Nanobody design against an HTH MarR-type domain-containing protein

The target was a helix-turn-helix (HTH) MarR-type domain-containing protein, possibly represented here by a single domain.

Target sequence: MSGSESGWTDGLSPSAKLVVKVLEYRGSLTQKEIIEQSRLSGRTVRNALEQLQRAGTVEKGICIEDARQNRYKLTPPVADRIAGGD

Starting nanobody (VHH) sequence: QVQLQESGGGLVQPGGSLTLSCAASGYTSGITSFGWFRQAPGKENEGVAAIIVSSGSTTYADSVKGRFTISRDNAKDTVYLRMNSLKPEDTAIYYCASQAQYGGGSVAEIYWGQGTQVTVSS

Backbone model:
Amino acid sequence: MSGSESGWTDGLSPSAKLVVKVLEYRGSLTQKEIIEQSRLSGRTVRNALEQLQRAGTVEKGICIEDARQNRYKLTPPVADRIAGGD
Amino acid sequence: QVQLQESGGGLVQPGGSLTLSCAASGYTSGITSFGWFRQAPGKENEGVAAIIVSSGSTTYADSVKGRFTISRDNAKDTVYLRMNSLKPEDTAIYYCASQAQYGGGSVAEIYWGQGTQVTVSS
Repeated sequence: MSGSESGWTDGLSPSAKLVVKVLEYRGSLTQKEIIEQSRLSGRTVRNALEQLQRAGTVEKGICIEDARQNRYKLTPPVADRIAGGD
Repeated sequence: QVQLQESGGGLVQPGGSLTLSCAASGYTSGITSFGWFRQAPGKENEGVAAIIVSSGSTTYADSVKGRFTISRDNAKDTVYLRMNSLKPEDTAIYYCASQAQYGGGSVAEIYWGQGTQVTVSS
């Protein structure tokens, strides 16, 4: 049983946890789209993404629609753990 | 900090194929993503394809889906754009881009190559 399945989220702020859920549901999003989906402020989303990147939970890539933006997704190890979770 | 050099451009007939290469050098250990953008005369810069280094995840512009493939040599800091079924509207200067994880914030830190010309003409 995956009773410790949320251990990797220990120490994440509530906002970072919400961003993880948004990315889990949507896959890959820009910061603007994360703000829209989470209803968090821009500053809060930016801080959450910085926390998640430092933790190795989220990765960012080039947004081909607008090179000034980043596109964010859960890293494959994290996405795999979530996909297997109860 | 990162230097990008494109190659492989040239003149090709409609329906033809070309493969572009982009070699990254310098401080490459922080690169997290590569992409290809293009600019036709009198047009705005257009994103074509991108790949995330760690996951291999790719994205493509709708105008090139099914015709272009971005890939990376996992042992090198080199990215490719294989272009098939080329059309005159694909004529542009193609630029390699890399994104690095050294900086944070909401704004992408992108390094650009010098560009390589692709001309699709009969």

The site centered on a target strand, E59 to I62, and the following loop containing I64 and A67. Around these lay target N70 and K73 in a strand, G56 and T75 in loops, and E50, Q53 and P76 in helices. Numbering is sequential along each chain and follows no antibody scheme. All structures and binding effects were computed rather than measured, and may be mistaken.

In the starting nanobody, S33 in CDR1 and Q99 in CDR3 hydrogen-bonded to the backbone of target I62. CDR2 met target E59 and K73, while framework residues F37 and W112 lay against the target loop. Each trial mutated the working design, meaning the best nanobody so far, and was compared with it. Residues below belong to the nanobody unless identified as the target's.

Trial 1 made the CDR1 mutation T32L, and predicted binding was essentially unchanged. Threonine had only grazed target K60, whereas the longer leucine rested against it. Neighboring S33, however, lost its packing with target I62, which may have offset the gain. The mutation was not kept.

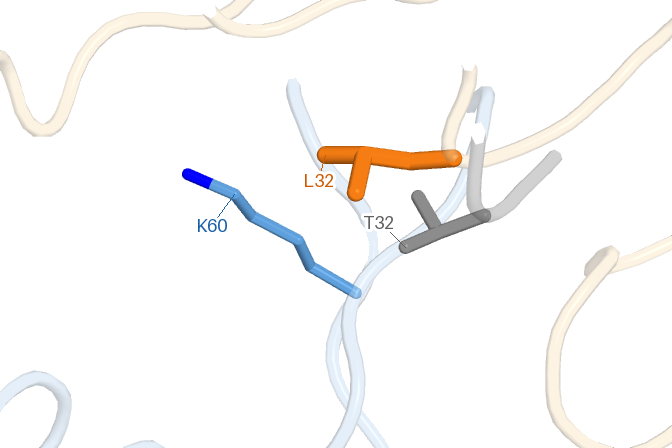
T32L is shown beside target K60, with the old side chain gray, the new one orange and the target in blue. These views use one predicted model apiece and draw its polar contacts as dashes; the discussion ignores those that don't recur across predictions.

In trial 2, S33D in CDR1 was neither favored nor disfavored by the calculation. Aspartate still lay against target G61 and I62 but lacked serine's hydrogen bond to the I62 backbone. In CDR2, a hydrogen bond to target E59 passed from S54 to S57, and I52 lost contact with target K73. The serine's bond appeared dispensable here, and the starting sequence remained the working design.

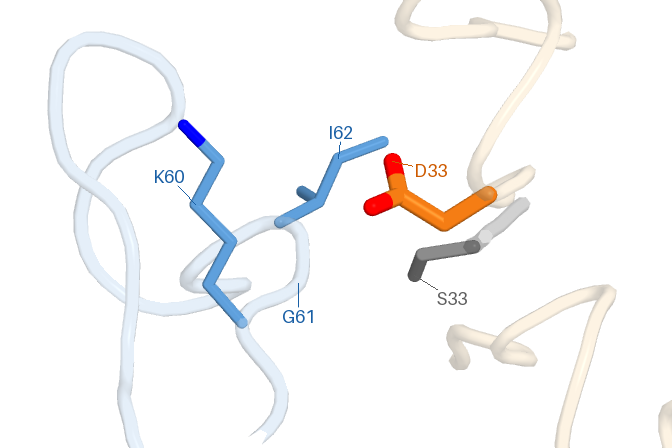
S33D is shown with target K60, G61 and I62.

Trial 3 introduced I52L in CDR2, and predicted binding improved. Leucine kept isoleucine's contacts with target E59 and K73 and gave up the one with target G61. Around it, the backbones of S54 and S55 formed hydrogen bonds to target E59, although the S54 side chain lost its own, and T32 bonded to the backbone of target K60. Leucine branches farther from the main chain than isoleucine, which may have let CDR2 settle better around the glutamate. This became the working design.

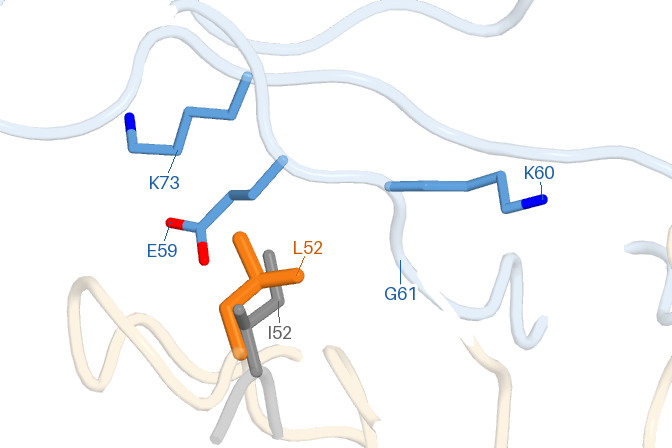
I52L is shown with target E59, K60, G61 and K73.

The CDR2 mutations S55G and S57T, combined in trial 4, had little predicted effect. Glycine lost the side-chain and backbone hydrogen bonds that S55 had made to target E59 and only brushed target P76. The S54 backbone also let go of the glutamate, while T57 contacted target K73 as serine had. The contacts did not explain why these losses cost so little. Neither mutation was retained.

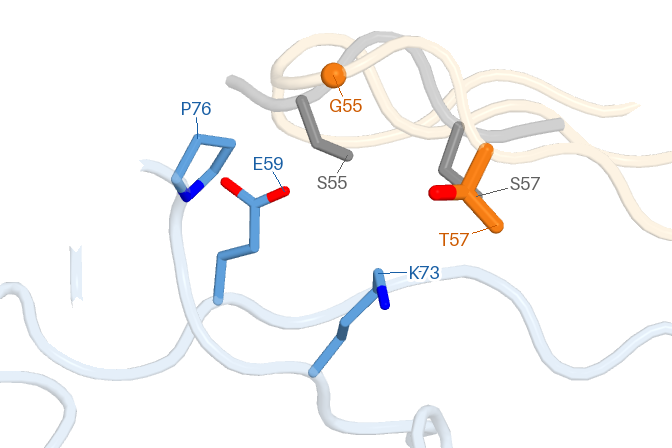
S55G and S57T are shown with target E59, K73 and P76.

Trial 5 tested Q99N in CDR3, which performed about as well as the working design in silico. Glutamine had lain against target K60 and I62 and hydrogen-bonded to target N70 and the I62 backbone. The shorter asparagine bonded only to the backbone of target K60, and S55, S57 and Q101 also lost contacts. Glutamine's particular hydrogen bonds thus seemed not to be essential, though Q99 stayed in place.

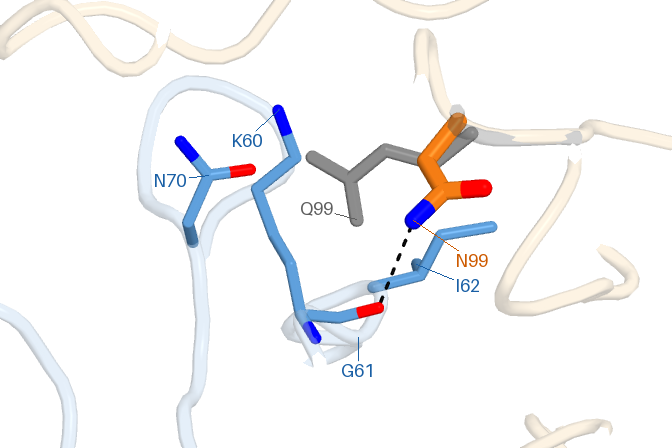
Q99N is shown with target K60, G61, I62 and N70.

In trial 6, A50T and S55L in CDR2 greatly reduced predicted binding. T50 added target I64 to alanine's contact with target I62. L55 lost serine's side-chain hydrogen bond to target E59, kept the backbone one, and spread across target E59, K73, T75 and P76. Farther away, Q101 lost its hold on target Q53 and V58. The larger side chains may have crowded the interface or covered the glutamate without a polar partner, but their effects could not be separated. Both were discarded.

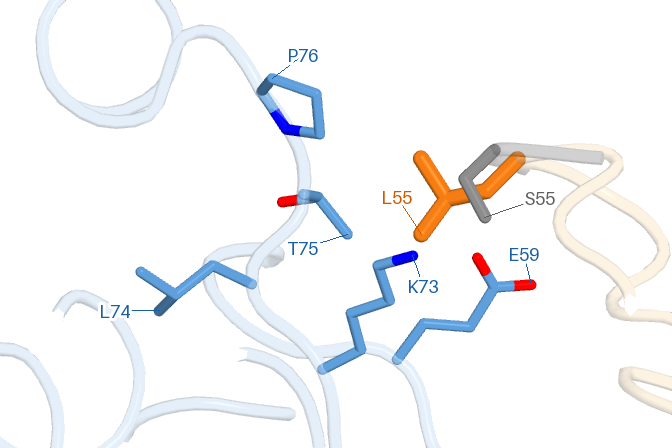
S55L is shown with target E59, K73, T75 and P76.

Trial 7 paired S54R in CDR2 with Q99L in CDR3, and the predicted effect was positive. Arginine preserved the backbone hydrogen bond to target E59 and also leaned against that residue. Leucine gave up glutamine's hydrogen bonds and lay along target K60, G61 and I62, a stretch whose nonpolar surface plausibly suited it. Q101 shifted its hydrogen bonding from target Q53 and V58 to target K60, while S106 reached target E50 and K60. Neither mutation could be credited alone, and both entered the working design.

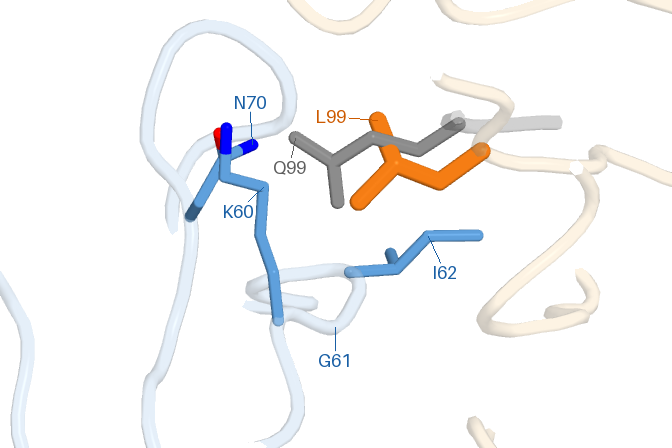
Q99L is shown with target K60, G61, I62 and N70.

With A108T in CDR3, trial 8 left predicted binding about the same. Threonine kept alanine's contact with target K60 and added a hydrogen bond to it, and framework G47 bonded backbone to backbone with target I64. Q101 and S106 lost their bonds to the lysine, however, and S106 left target E50. The lysine seemed merely to have exchanged partners, and A108 was kept.

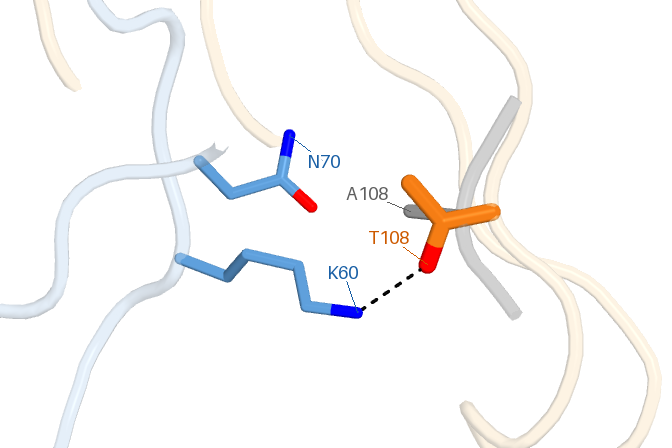
A108T is shown with target K60 and N70.

Trial 9, R54Y in CDR2, was computed to be roughly neutral. Tyrosine maintained the backbone hydrogen bond and packing with target E59 and extended to target T75 and P76. Since an uncharged ring did as well as arginine, a positive charge was apparently not required beside the glutamate. The working design retained R54.

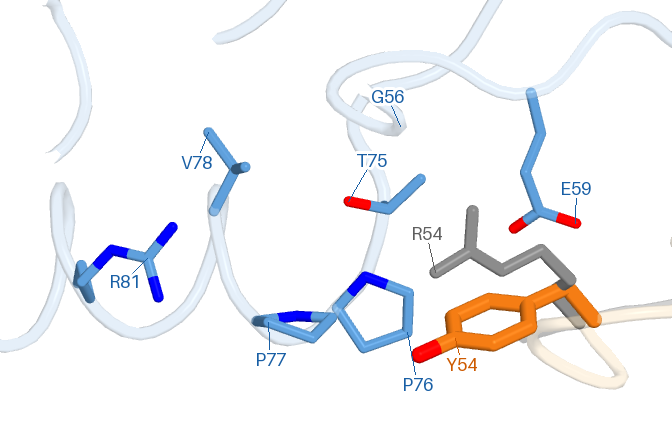
R54Y is shown with target residues including G56, E59, T75 and P76.

Trial 10 combined L52I and R54K in CDR2 and was strongly disfavored by the calculation. Isoleucine regained target G61, but lysine, unlike arginine, found no lasting contact. The hydrogen bonds from T32 to target K60 and from the S55 backbone to target E59 disappeared, as did the contact of S106 with target E50, although G47 bonded to target I64. Trial 3 suggested that the return to isoleucine explained some of the loss, while lysine's share remained uncertain. Both mutations were dropped.

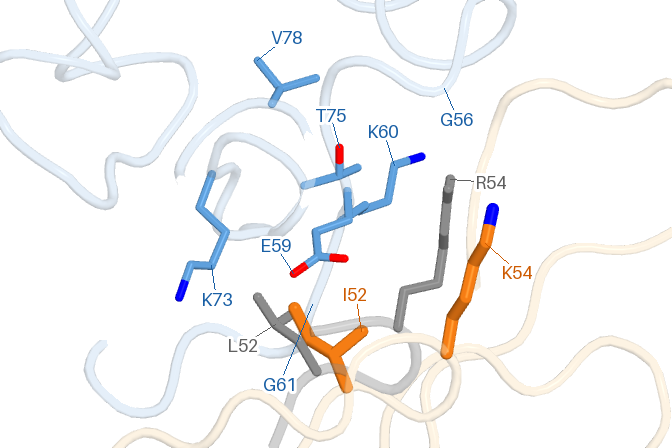
L52I and R54K are shown with target residues including E59, K60, G61 and K73.

In trial 11, G35D in CDR1 and V53E in CDR2 had a large negative predicted effect. Aspartate pressed against target I62, which glycine had scarcely reached. S33 lost its contact with target G61 and its bond to the target I62 backbone, and F37 parted from target I64. E53, like valine, was at the margin of target E59. A carboxylate against a hydrophobic side chain could have been costly, as could repulsion between the glutamates. Neither mutation was carried forward.

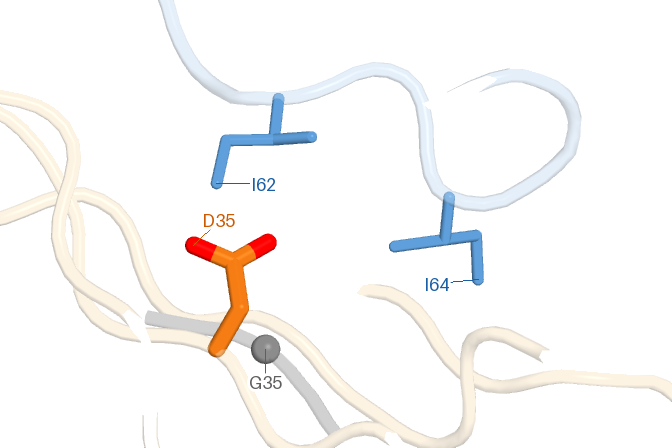
G35D is shown with target I62 and I64.

Trial 12 made L99V in CDR3, with no appreciable change in predicted binding. Valine covered target K60, G61 and I62 as leucine had, suggesting that either aliphatic side chain sufficed. The loop rearranged its contacts: the A100 backbone bonded to target K60, Q101 moved from that lysine to target Q53, and S106 lost target E50 and K60. L99 remained.

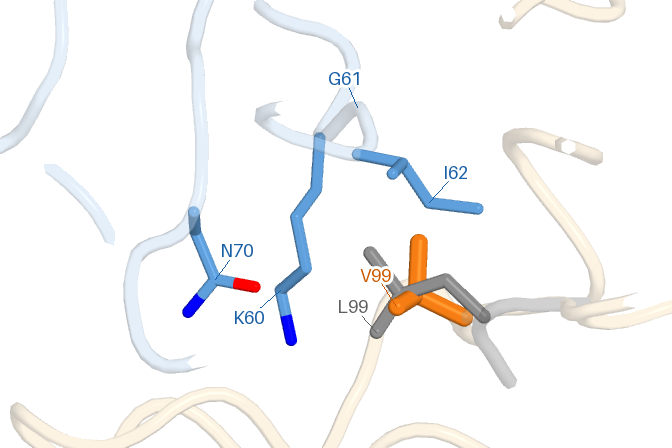
L99V is shown with target K60, G61, I62 and N70.

The CDR1 mutations T32Q and G35Y in trial 13 were computed to be highly unfavorable. T32 had bonded to the backbone of target K60, and G35 had sat at the edge of target I62. The mutant could not be placed reliably on the target, so its contacts were unknown. A tyrosine ring may not have fitted where glycine had been, although T32Q could also have contributed. The pair was rejected.

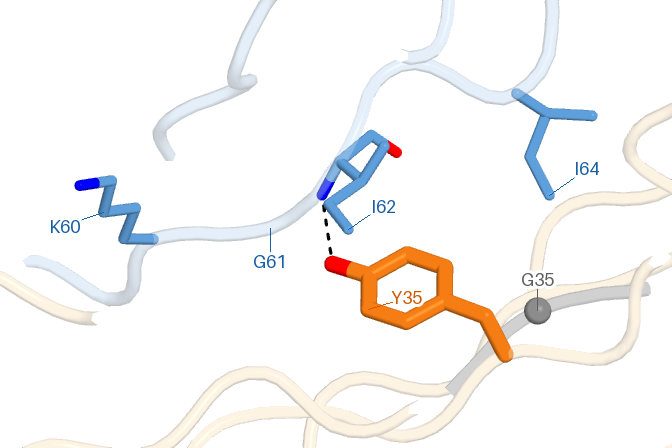
G35Y is shown with target K60, G61, I62 and I64.

Trial 14, with F34L in CDR1 and L52I in CDR2, underperformed in silico. Position 34 only skimmed target I62 before and after. Isoleucine again touched target G61, and G47 bonded to target I64, but R54 and S55 lost their backbone bonds to target E59, and R54 no longer rested on it. This echoed trials 3 and 10 and suggested that leucine at 52 helped CDR2 hold the glutamate, though F34L was not tested alone. The working design stood.

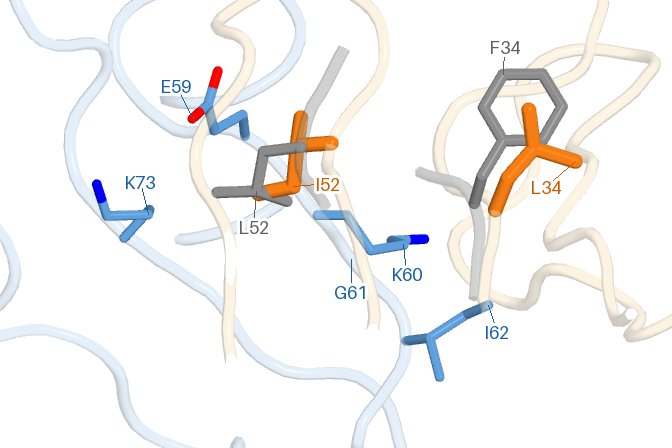
F34L and L52I are shown with target E59, K60, G61, I62 and K73.

Trial 15 combined T32L and F34Y in CDR1 and was favored by the calculation. Leucine replaced threonine's hydrogen bond to the backbone of target K60 with packing against that residue, whose long side chain is largely hydrocarbon. Tyrosine, like phenylalanine, hardly met target I62. T32L alone had been neutral in the starting sequence, so the gain may have come from F34Y, from the pairing or from the changed background, and the contacts did not settle which. Both mutations joined the working design.

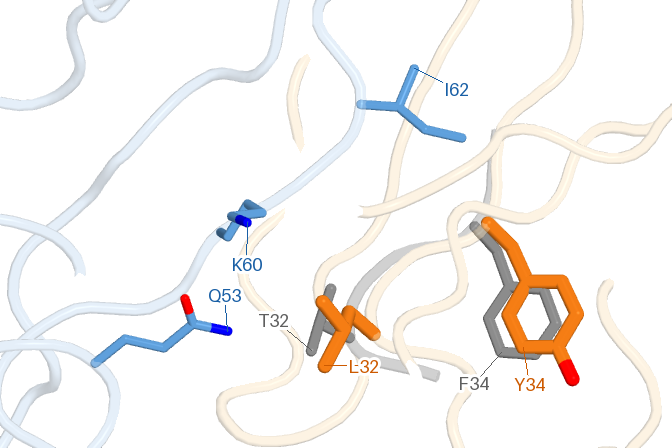
T32L and F34Y are shown with target Q53, K60 and I62.

In trial 16, L32F in CDR1 and V53T in CDR2 reduced predicted binding. Phenylalanine lay against target K60 as leucine had, and threonine stayed as peripheral to target E59 as valine. Q101 lost a hydrogen bond that it made to target Q53 in the working design. The bulkier ring may have disturbed that corner, but neither mutation was isolated, and neither was kept.

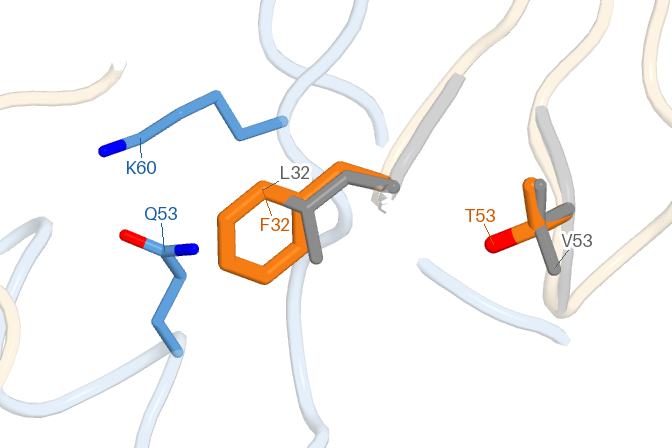
L32F and V53T are shown with target Q53 and K60.

Trial 17 introduced L32D in CDR1 and Q101Y in CDR3, and the predicted effect was negative. Aspartate traded leucine's contact with target K60 for a hydrogen bond to target Q53. Tyrosine also bonded to target Q53 but lacked glutamine's bond to the lysine. In addition, R54 lost a bond to the backbone of target G56, and L99 separated from target I62. Weaker engagement of the target strand was a plausible cause, and both mutations were set aside.

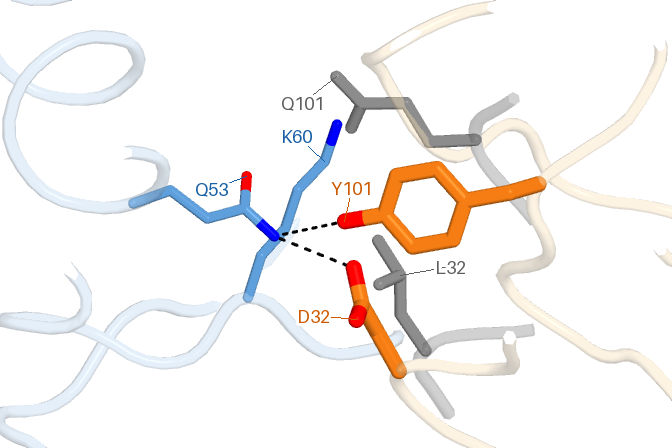
L32D and Q101Y are shown with target Q53 and K60.

The best design overall came from trial 15. It carried T32L, F34Y, I52L, S54R and Q99L, and it far outperformed the starting nanobody in silico.

Final sequence: QVQLQESGGGLVQPGGSLTLSCAASGYTSGILSYGWFRQAPGKENEGVAAILVRSGSTTYADSVKGRFTISRDNAKDTVYLRMNSLKPEDTAIYYCASLAQYGGGSVAEIYWGQGTQVTVSS

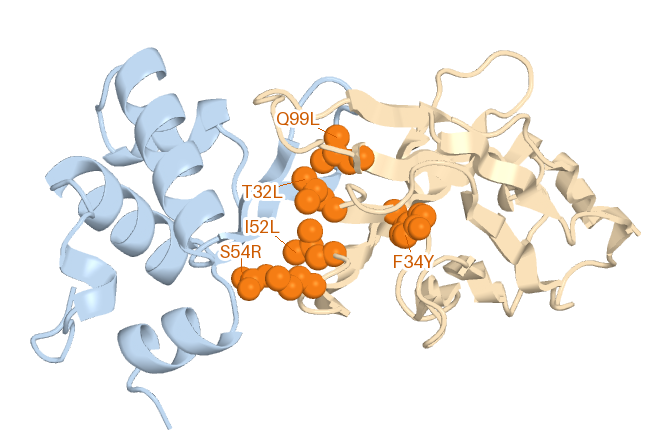
The final complex is shown with the target pale blue, the nanobody pale orange and the side chains that differ from the start as orange spheres.

Taken together, the predictions favored a binder that covered the target strand from K60 to I62 and the following loop with mostly nonpolar side chains. L32 and L99 lay against target K60, and S33, F37, A50, L99 and I110 surrounded target I62. F37 and W112 reached the loop, while polar Q101 bonded to target Q53 and K60. Leucine and valine served about equally at 99, and leucine at 32 was favored in company with tyrosine at 34. At target E59, the clearest preference was for leucine over isoleucine at 52. Beside it, the best design had a large residue at 54, where tyrosine could replace arginine, and a small one at 55, with both backbones bonded to the glutamate.

The predictions disfavored combinations that put charge or bulk at 35, enlarged 50 and 55 together, restored isoleucine at 52, or replaced L32 with an aromatic or acidic residue. Apart from position 52, these cautions rested on paired mutations only. Extra contacts alone did not reliably help, and the calculation favored keeping small residues at 35 and 50 near target I62 while CDR2 stayed seated around target E59.